The nanobody in this account covered a mixed surface on a MoaD/ThiS family protein from Alphaproteobacteria: parts of two helices, the edge of a strand, and a loop rich in small residues. Leucine side chains lay there among exposed backbone groups and a few charges. The structures and binding outcomes described here were all computed, and none was measured.

The target sequence: MKILFFGRLADSLGRELELDVPETGCTVAELRGRLAGAVSSPGVRACIDRVIVADSARVLPHHEVAFVPPLSGG

The starting nanobody: QVQLQESGGGTVQPGGSLKLSCSAAPESGYSIAVMGWFRQAPGQEREFVAGIFWRNGNTYYADSVKGRFTISRDNAMNAVYLQMNSVKAEDTAVYYCAALLLRVSGGTTRVQNYWGQGTQVTVSS

The two are predicted to dock like this:
């Protein structure tokens, strides 16, 4: 599965990474944990197929998942 | 097959300080992208505490520890540290070091996460 990063996250991690996800999928919360806290800072939102989702949302290997930092200047 | 070696756990009084350490020994061809700390109290889910991006040294924290805990690193030692100040009873947990490693193969950047075995921190009077 490809994971996309925007803003400050892209500066720190690059624009995309590949991560193996089970065929049965995982939750966004589990995915954040599989990234070792890289996207766990407050205000980082998850998107599946360009739609903002809650951490309880399920991710499948075919989804396009993106992490977007908050827009605040600081 | 990456080993994360944690140390520094123990008992501390409320308002006290404690410093945790973790070192990584990545295999050849892998590089560190992120190191950080998680914690788990009995009956709770594991929660994020603090992290540091290896590329630029930028740090980030959970709201519950911001202003009290400081994460830092030593690039030469592949080590990360968590300075815990003004500790509270709610900080009692097993603290786990976590690392995100990168490998570039065939034009693709792959990631894999690793966990330490945990070190106990107990805040008690």
């Amino acid at each position: 599965m490809k994971i996309l990063f925007f803003g400050r996250l892209a500066d720190s991690l690059g624009r995309e990474l590949e991560l193996d996800v089970p065929e049965t999928g995982c939750t966004v919360a589990e995915l954040r944990g599989r990234l070792a806290g890289a996207v766990s800072s407050p205000g980082v939102r998850a998107c599946i197929d360009r739609v903002i989702v809650a951490d309880s949302a399920r991710v499948l290997p075919h989804h396009e998942v993106a992490f977007v930092p908050p827009l605040s200047g600081g | 097959q990456v080993q994360l070696q944690e140390s520094g756990g123990g008992t501390v009084q409320p308002g006290g300080s404690l410093k945790l350490s973790c070192s990584a020994a990545p295999e050849s061809g892998y590089s560190i992208a992120v190191m950080g700390w998680f914690r788990q109290a009995p009956g709770q889910e594991r929660e994020f505490v603090a992290g540091i991006f290896w590329r630029n040294g930028n740090t980030y924290y959970a709201d519950s520890v911001k202003g009290r805990f400081t994460i830092s690193r030593d690039n030469a030692m592949n080590a990360v540290y968590l300075q815990m100040n003004s500790v509270k009873a709610e900080d009692t947990a097993v603290y786990y070091c976590a690392a995100l490693l990168l490998r570039v193969s065939g034009g693709t950047t792959r990631v894999q996460n690793y966990w330490g075995q945990g070190t106990q921190v107990t805040v008690s009077s």

Residues are numbered sequentially along each chain, not by an antibody scheme. The binder's CDR2 faced target Ser12, Leu13 and the loop around Ala38, while its CDR3 ran beside the target strand from Leu17 to Leu19 and reached Arg34 and Leu35. Each trial made one swap in the working design, the best so far, and was compared with it.

The first trial changed alanine 98 to tryptophan in CDR3, where the small side chain had rested against target Ala36. Predicted binding was reduced. The indole reached Gly37 and Ala38 as well, but the binder lost Leu100's contact with target Leu35, Thr108's contact with Glu18, and Val111's backbone hydrogen bond to Glu18. Despite small gains elsewhere, the bulky ring probably pushed CDR3 out of place. Alanine stayed.

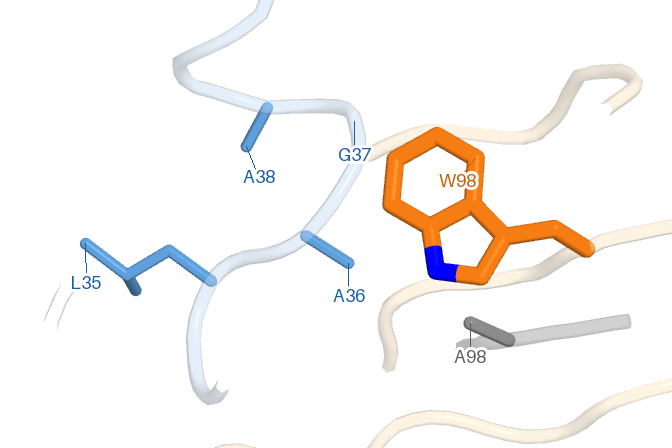
Alanine 98 to tryptophan beside target Leu35 to Ala38, with the old side chain gray, the new one orange and target residues blue. These views use one predicted model apiece and draw its polar contacts as dashes; the text follows the consensus of the predictions, so the two can differ.

Next came arginine 110 to lysine, at a CDR3 position that formed salt bridges with target Glu18 and Asp20. Predicted binding was essentially unchanged, and arginine was kept. Lysine merely leaned on Glu18, so those salt bridges may have contributed little, as is common for charge pairs exposed to water.

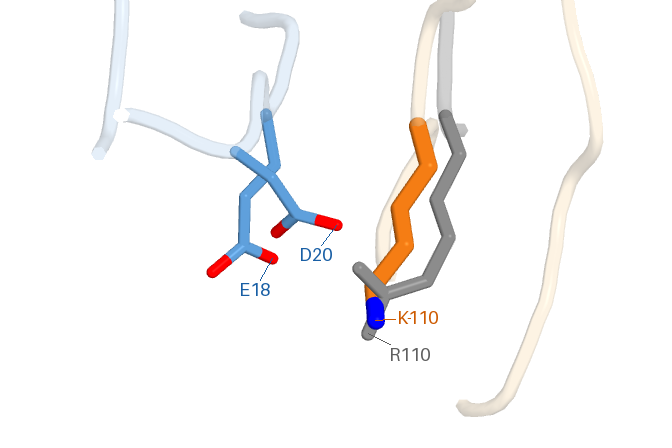
Arginine 110 to lysine, with target Glu18 and Asp20.

In CDR2, phenylalanine 53 to tyrosine altered a ring that lay against target Ser12, Leu13 and Ala38. The modelled interface improved, and this became the working design. Tyrosine preserved those contacts and added a hydrogen bond to the backbone of Ala38, although binder Arg55 lost its bond to the backbone of Asp11. The hydroxyl likely helped by anchoring a ring that already fitted.

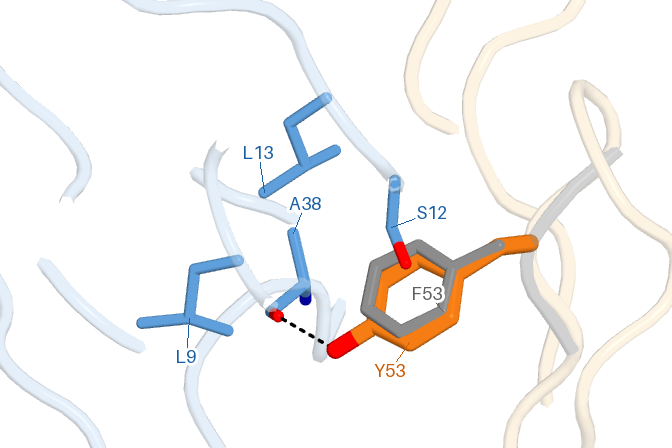
Phenylalanine 53 to tyrosine among target Leu9, Ser12, Leu13 and Ala38.

Another CDR2 trial swapped tyrosine 60 to asparagine. The tyrosine had covered target Gly37 and Ser41 and hydrogen-bonded to the Gly37 backbone. The swap was predicted to diminish binding sharply and was discarded. Asparagine touched only Ser41, apparently being too short to cover the backbone that a glycine leaves exposed.

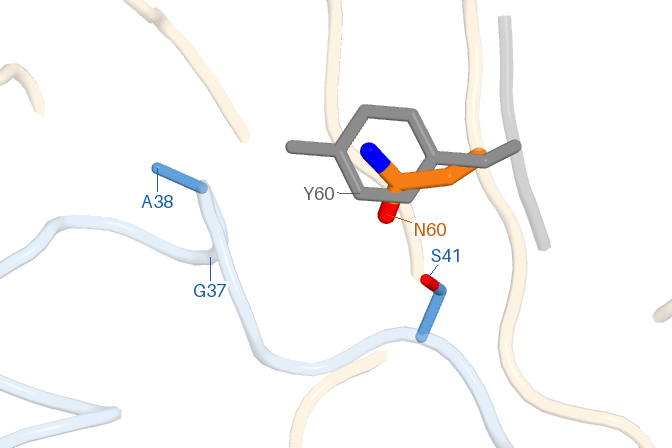
Tyrosine 60 to asparagine near target Gly37, Ala38 and Ser41.

Changing tyrosine 53 to glutamate replaced the ring set against target Ser12, Leu13 and Ala38 with an acid. The variant was far inferior by the score, so tyrosine remained. No reliable bound arrangement emerged, leaving no contacts to interpret, but a charge would plausibly be costly beside a leucine and an alanine.

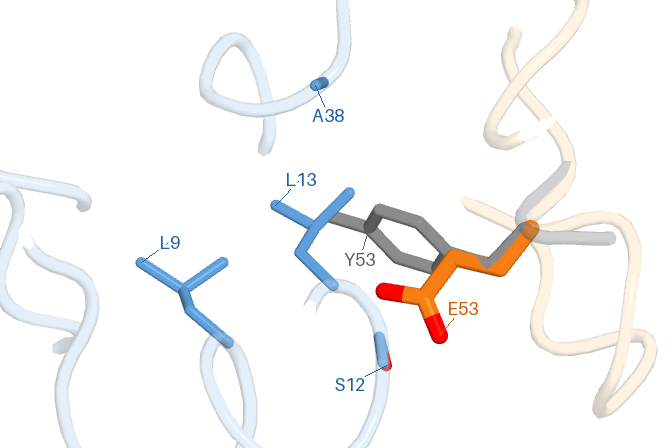
Tyrosine 53 to glutamate, overlaid near target Leu9, Ser12, Leu13 and Ala38.

The following trial took asparagine 113 to serine in CDR3, where the amide had rested on target Arg34. This was predicted to stabilize the complex and was carried forward. Serine made a hydrogen bond to the backbone of Arg34, suggesting that its shorter reach put a polar group at a more suitable distance.

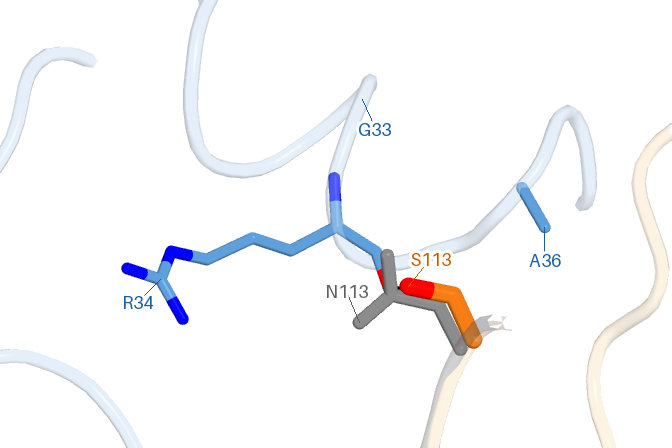
Asparagine 113 to serine, with target Gly33, Arg34 and Ala36.

Swapping tyrosine 60 to phenylalanine removed the hydroxyl from the residue that bonded to target Gly37 and touched Ser41. The modelled interface held about level, and tyrosine was retained. Phenylalanine kept both surface contacts without the hydrogen bond. Read alongside the asparagine result, this pointed to the ring as the useful part of the residue.

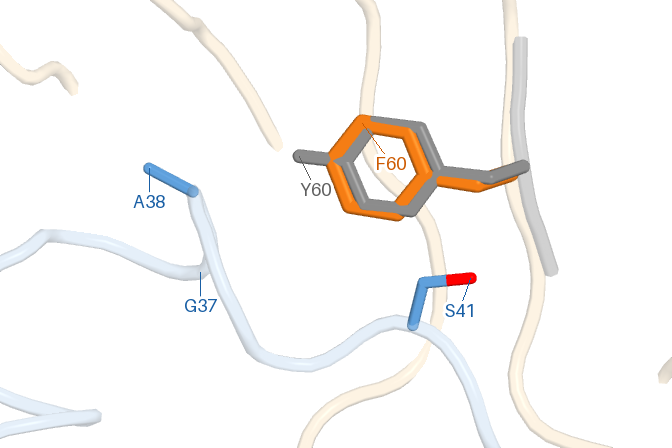
Tyrosine 60 to phenylalanine beside target Gly37, Ala38 and Ser41.

With leucine 100 to phenylalanine, a CDR3 side chain nestled against target Leu35 became larger and flatter. Predicted binding was greatly reduced, and the swap was dropped. The binder could not be placed with confidence. Both residues are hydrophobic, so the trouble may have been a rigid ring in a space shaped for leucine.

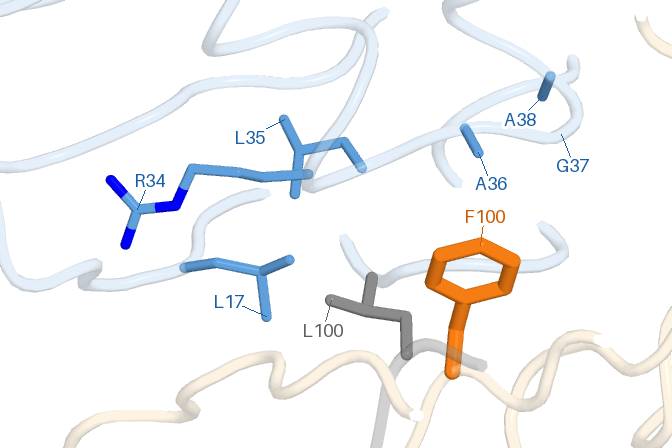
Leucine 100 to phenylalanine, with target Leu17 and Arg34 to Ala38.

Farther along CDR3, valine 111 to alanine trimmed a residue that touched target Leu17 and Leu19 and shared a backbone hydrogen bond with Glu18. The variant was superior by the score and became the working design. Alanine kept the Leu17 contact and the backbone bond but gave up Leu19, while binder Arg110 lost its salt bridge to Glu18. These contacts do not explain the gain, though a smaller side chain may have let the two backbones sit together more easily.

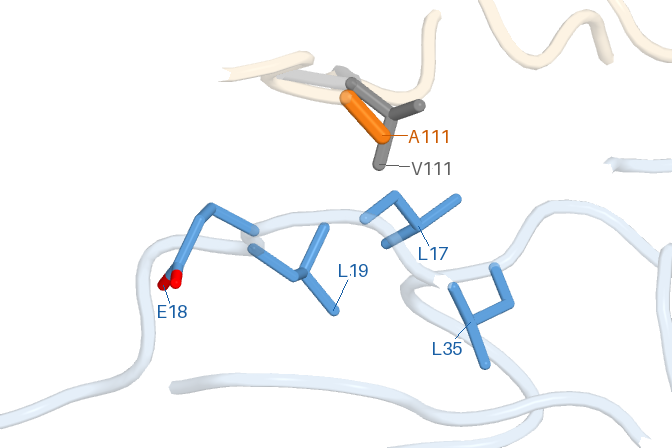
Valine 111 to alanine beside target Leu17, Glu18, Leu19 and Leu35.

Back in CDR2, tyrosine 53 to leucine put a branched hydrocarbon where the ring had met target Ser12, Leu13 and Ala38. The modelled interface deteriorated, and leucine was not adopted. It reached only Ser12, and binder Arg55 lost touch with that same serine. Hydrophobic character alone seemed insufficient without the ring's length and breadth.

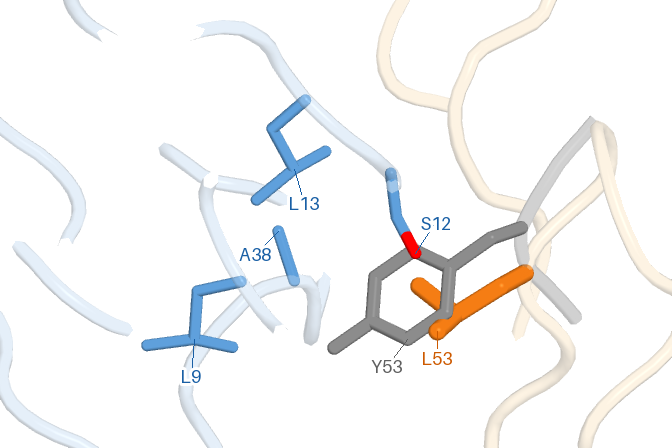
Tyrosine 53 to leucine among target Leu9, Ser12, Leu13 and Ala38.

The swap of tyrosine 53 to histidine placed a smaller, more polar ring at the site bounded by target Ser12, Leu13 and Ala38. It was predicted to destabilize the complex severely and was set aside. The binder settled in a different position, with histidine bonding to the backbone of target Leu35 and touching Ala36 and Gly37. Framework Phe38 slid from target Ala36 and Gly37 to Gly33 and Arg34. Histidine apparently could not hold the original site.

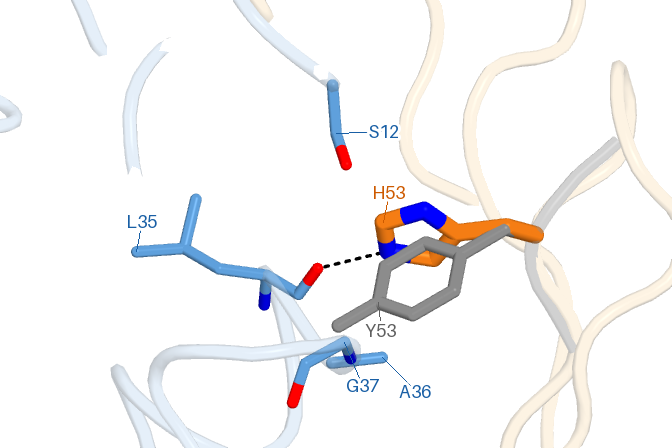
Tyrosine 53 to histidine, overlaid with target Ser12, Leu35, Ala36 and Gly37.

A flexible amide took the same spot against target Ser12, Leu13 and Ala38 in the trial of tyrosine 53 to glutamine. Predicted binding was strongly reduced, so tyrosine stayed. Glutamine hydrogen-bonded to Ser12 but left Leu13 and Ala38, and the binder's Arg55 and Asn56 lost their own interactions with Ser12. Since this side chain was neutral, charge was probably not the whole problem with glutamate: both lacked the broad nonpolar ring.

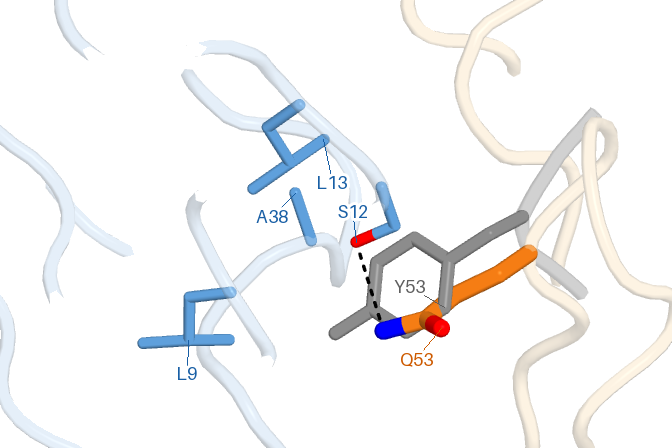
Tyrosine 53 to glutamine near target Leu9, Ser12, Leu13 and Ala38.

In CDR3, alanine 111 to methionine lengthened the residue that touched target Leu17 and paired with the Glu18 backbone. The modelled interface deteriorated badly, and alanine was kept. Methionine reached Leu17, Leu19 and Leu35, but the backbone hydrogen bond disappeared. Together with the valine comparison, this suggested that a close approach to the strand mattered more than additional hydrophobic contact.

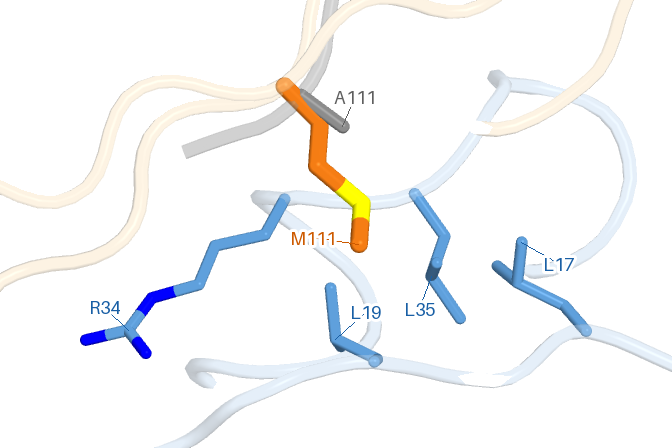
Alanine 111 to methionine, overlaid with target Leu17, Leu19, Arg34 and Leu35.

Changing arginine 55 to isoleucine replaced a long, charged CDR2 side chain that lay against target Ser12. The swap was predicted to diminish binding substantially and was rejected. The binder moved on the target, and isoleucine found no lasting partner. Arginine's modest contact hardly explained so large an effect; a stiff, branched residue may have disturbed the CDR2 loop.

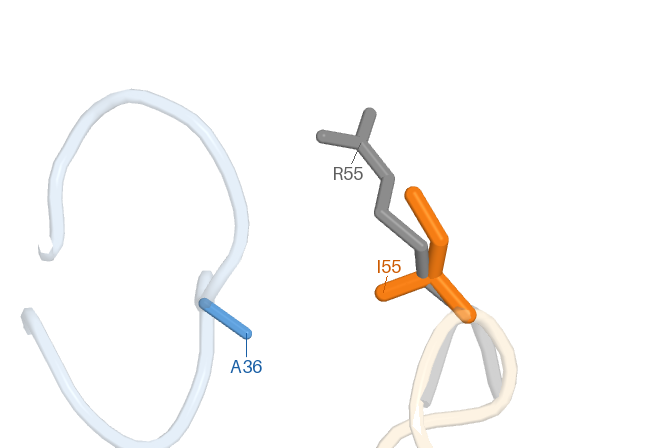
Arginine 55 to isoleucine, overlaid with target Ala36.

In CDR1, valine 34 to alanine shortened a side chain that met target Ala38. Predicted binding stayed about the same, and the working design kept valine. Alanine only grazed Ala38, implying that the fuller contact was dispensable.

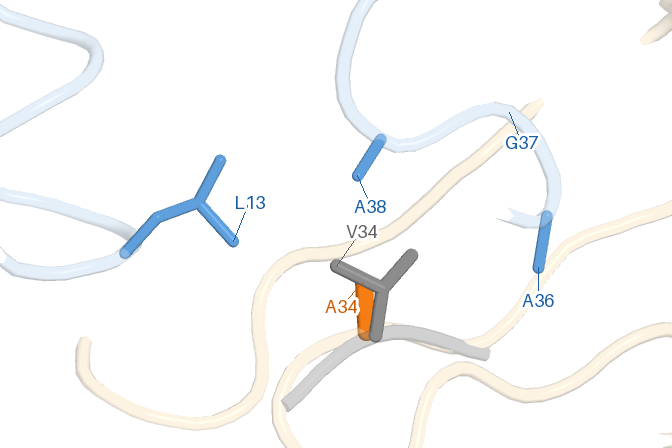
Valine 34 to alanine, with target Leu13, Ala36, Gly37 and Ala38.

At the same binder position, valine 34 to glutamate brought an acid to the contact with target Ala38. This was predicted to destabilize the complex heavily and was not kept. The modelling gave no trustworthy placement for the binder. A site that tolerated a smaller nonpolar residue probably could not accommodate a longer, charged one shielded from water.

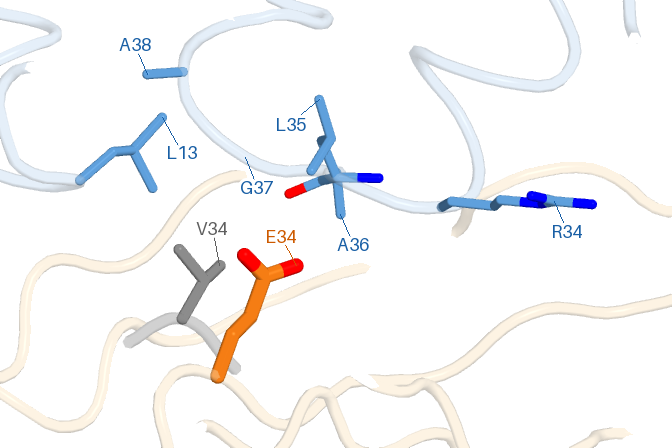
Valine 34 to glutamate, with target Leu13 and Arg34 to Ala38.

The swap of leucine 102 to tyrosine concerned a CDR3 residue that only brushed target Leu17. The modelled interface was neither better nor worse to any clear degree, and leucine remained. Tyrosine made no persistent contact with the target, consistent with a position at the margin of the site.

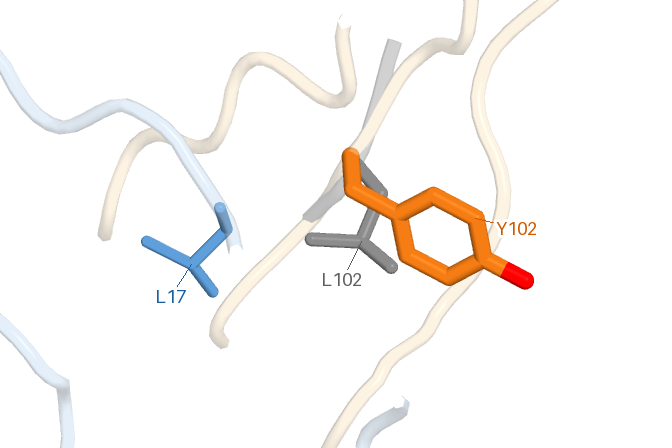
Leucine 102 to tyrosine near target Leu17.

The best design overall carried phenylalanine 53 to tyrosine, asparagine 113 to serine and valine 111 to alanine. Its predicted binding was greatly improved over the start, and its interface was modelled with confidence.

Its sequence: QVQLQESGGGTVQPGGSLKLSCSAAPESGYSIAVMGWFRQAPGQEREFVAGIYWRNGNTYYADSVKGRFTISRDNAMNAVYLQMNSVKAEDTAVYYCAALLLRVSGGTTRAQSYWGQGTQVTVSS

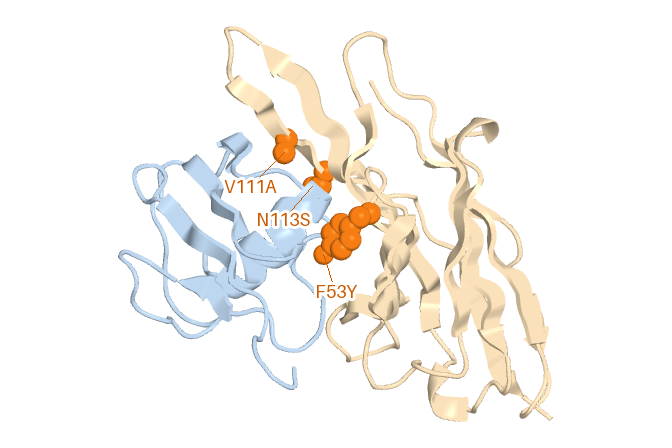
The final complex, with the target pale blue, the binder pale orange and the side chains that differ from the start as orange spheres.

For this target, the predictions favor a binder with two large aromatic rings in CDR2. Position 53 is best served by tyrosine, spanning target Ser12, Leu13 and Ala38 and bonding to the Ala38 backbone. Position 60 accepts tyrosine or phenylalanine over target Gly37 and Ser41. In CDR3 they favor compact residues: alanine at 111, whose backbone pairs with target Glu18, serine at 113 for the Arg34 backbone, alanine at 98 against Ala36, and leucine at 100 against Leu35. Binder position 55 is best left as arginine and position 34 small and nonpolar, while 102 and 110 tolerated the swaps tried. The changes to avoid, by these predictions, are added bulk at 98, 100 or 111, an acid at 34 or 53, isoleucine at 55, and smaller substitutes for either CDR2 ring.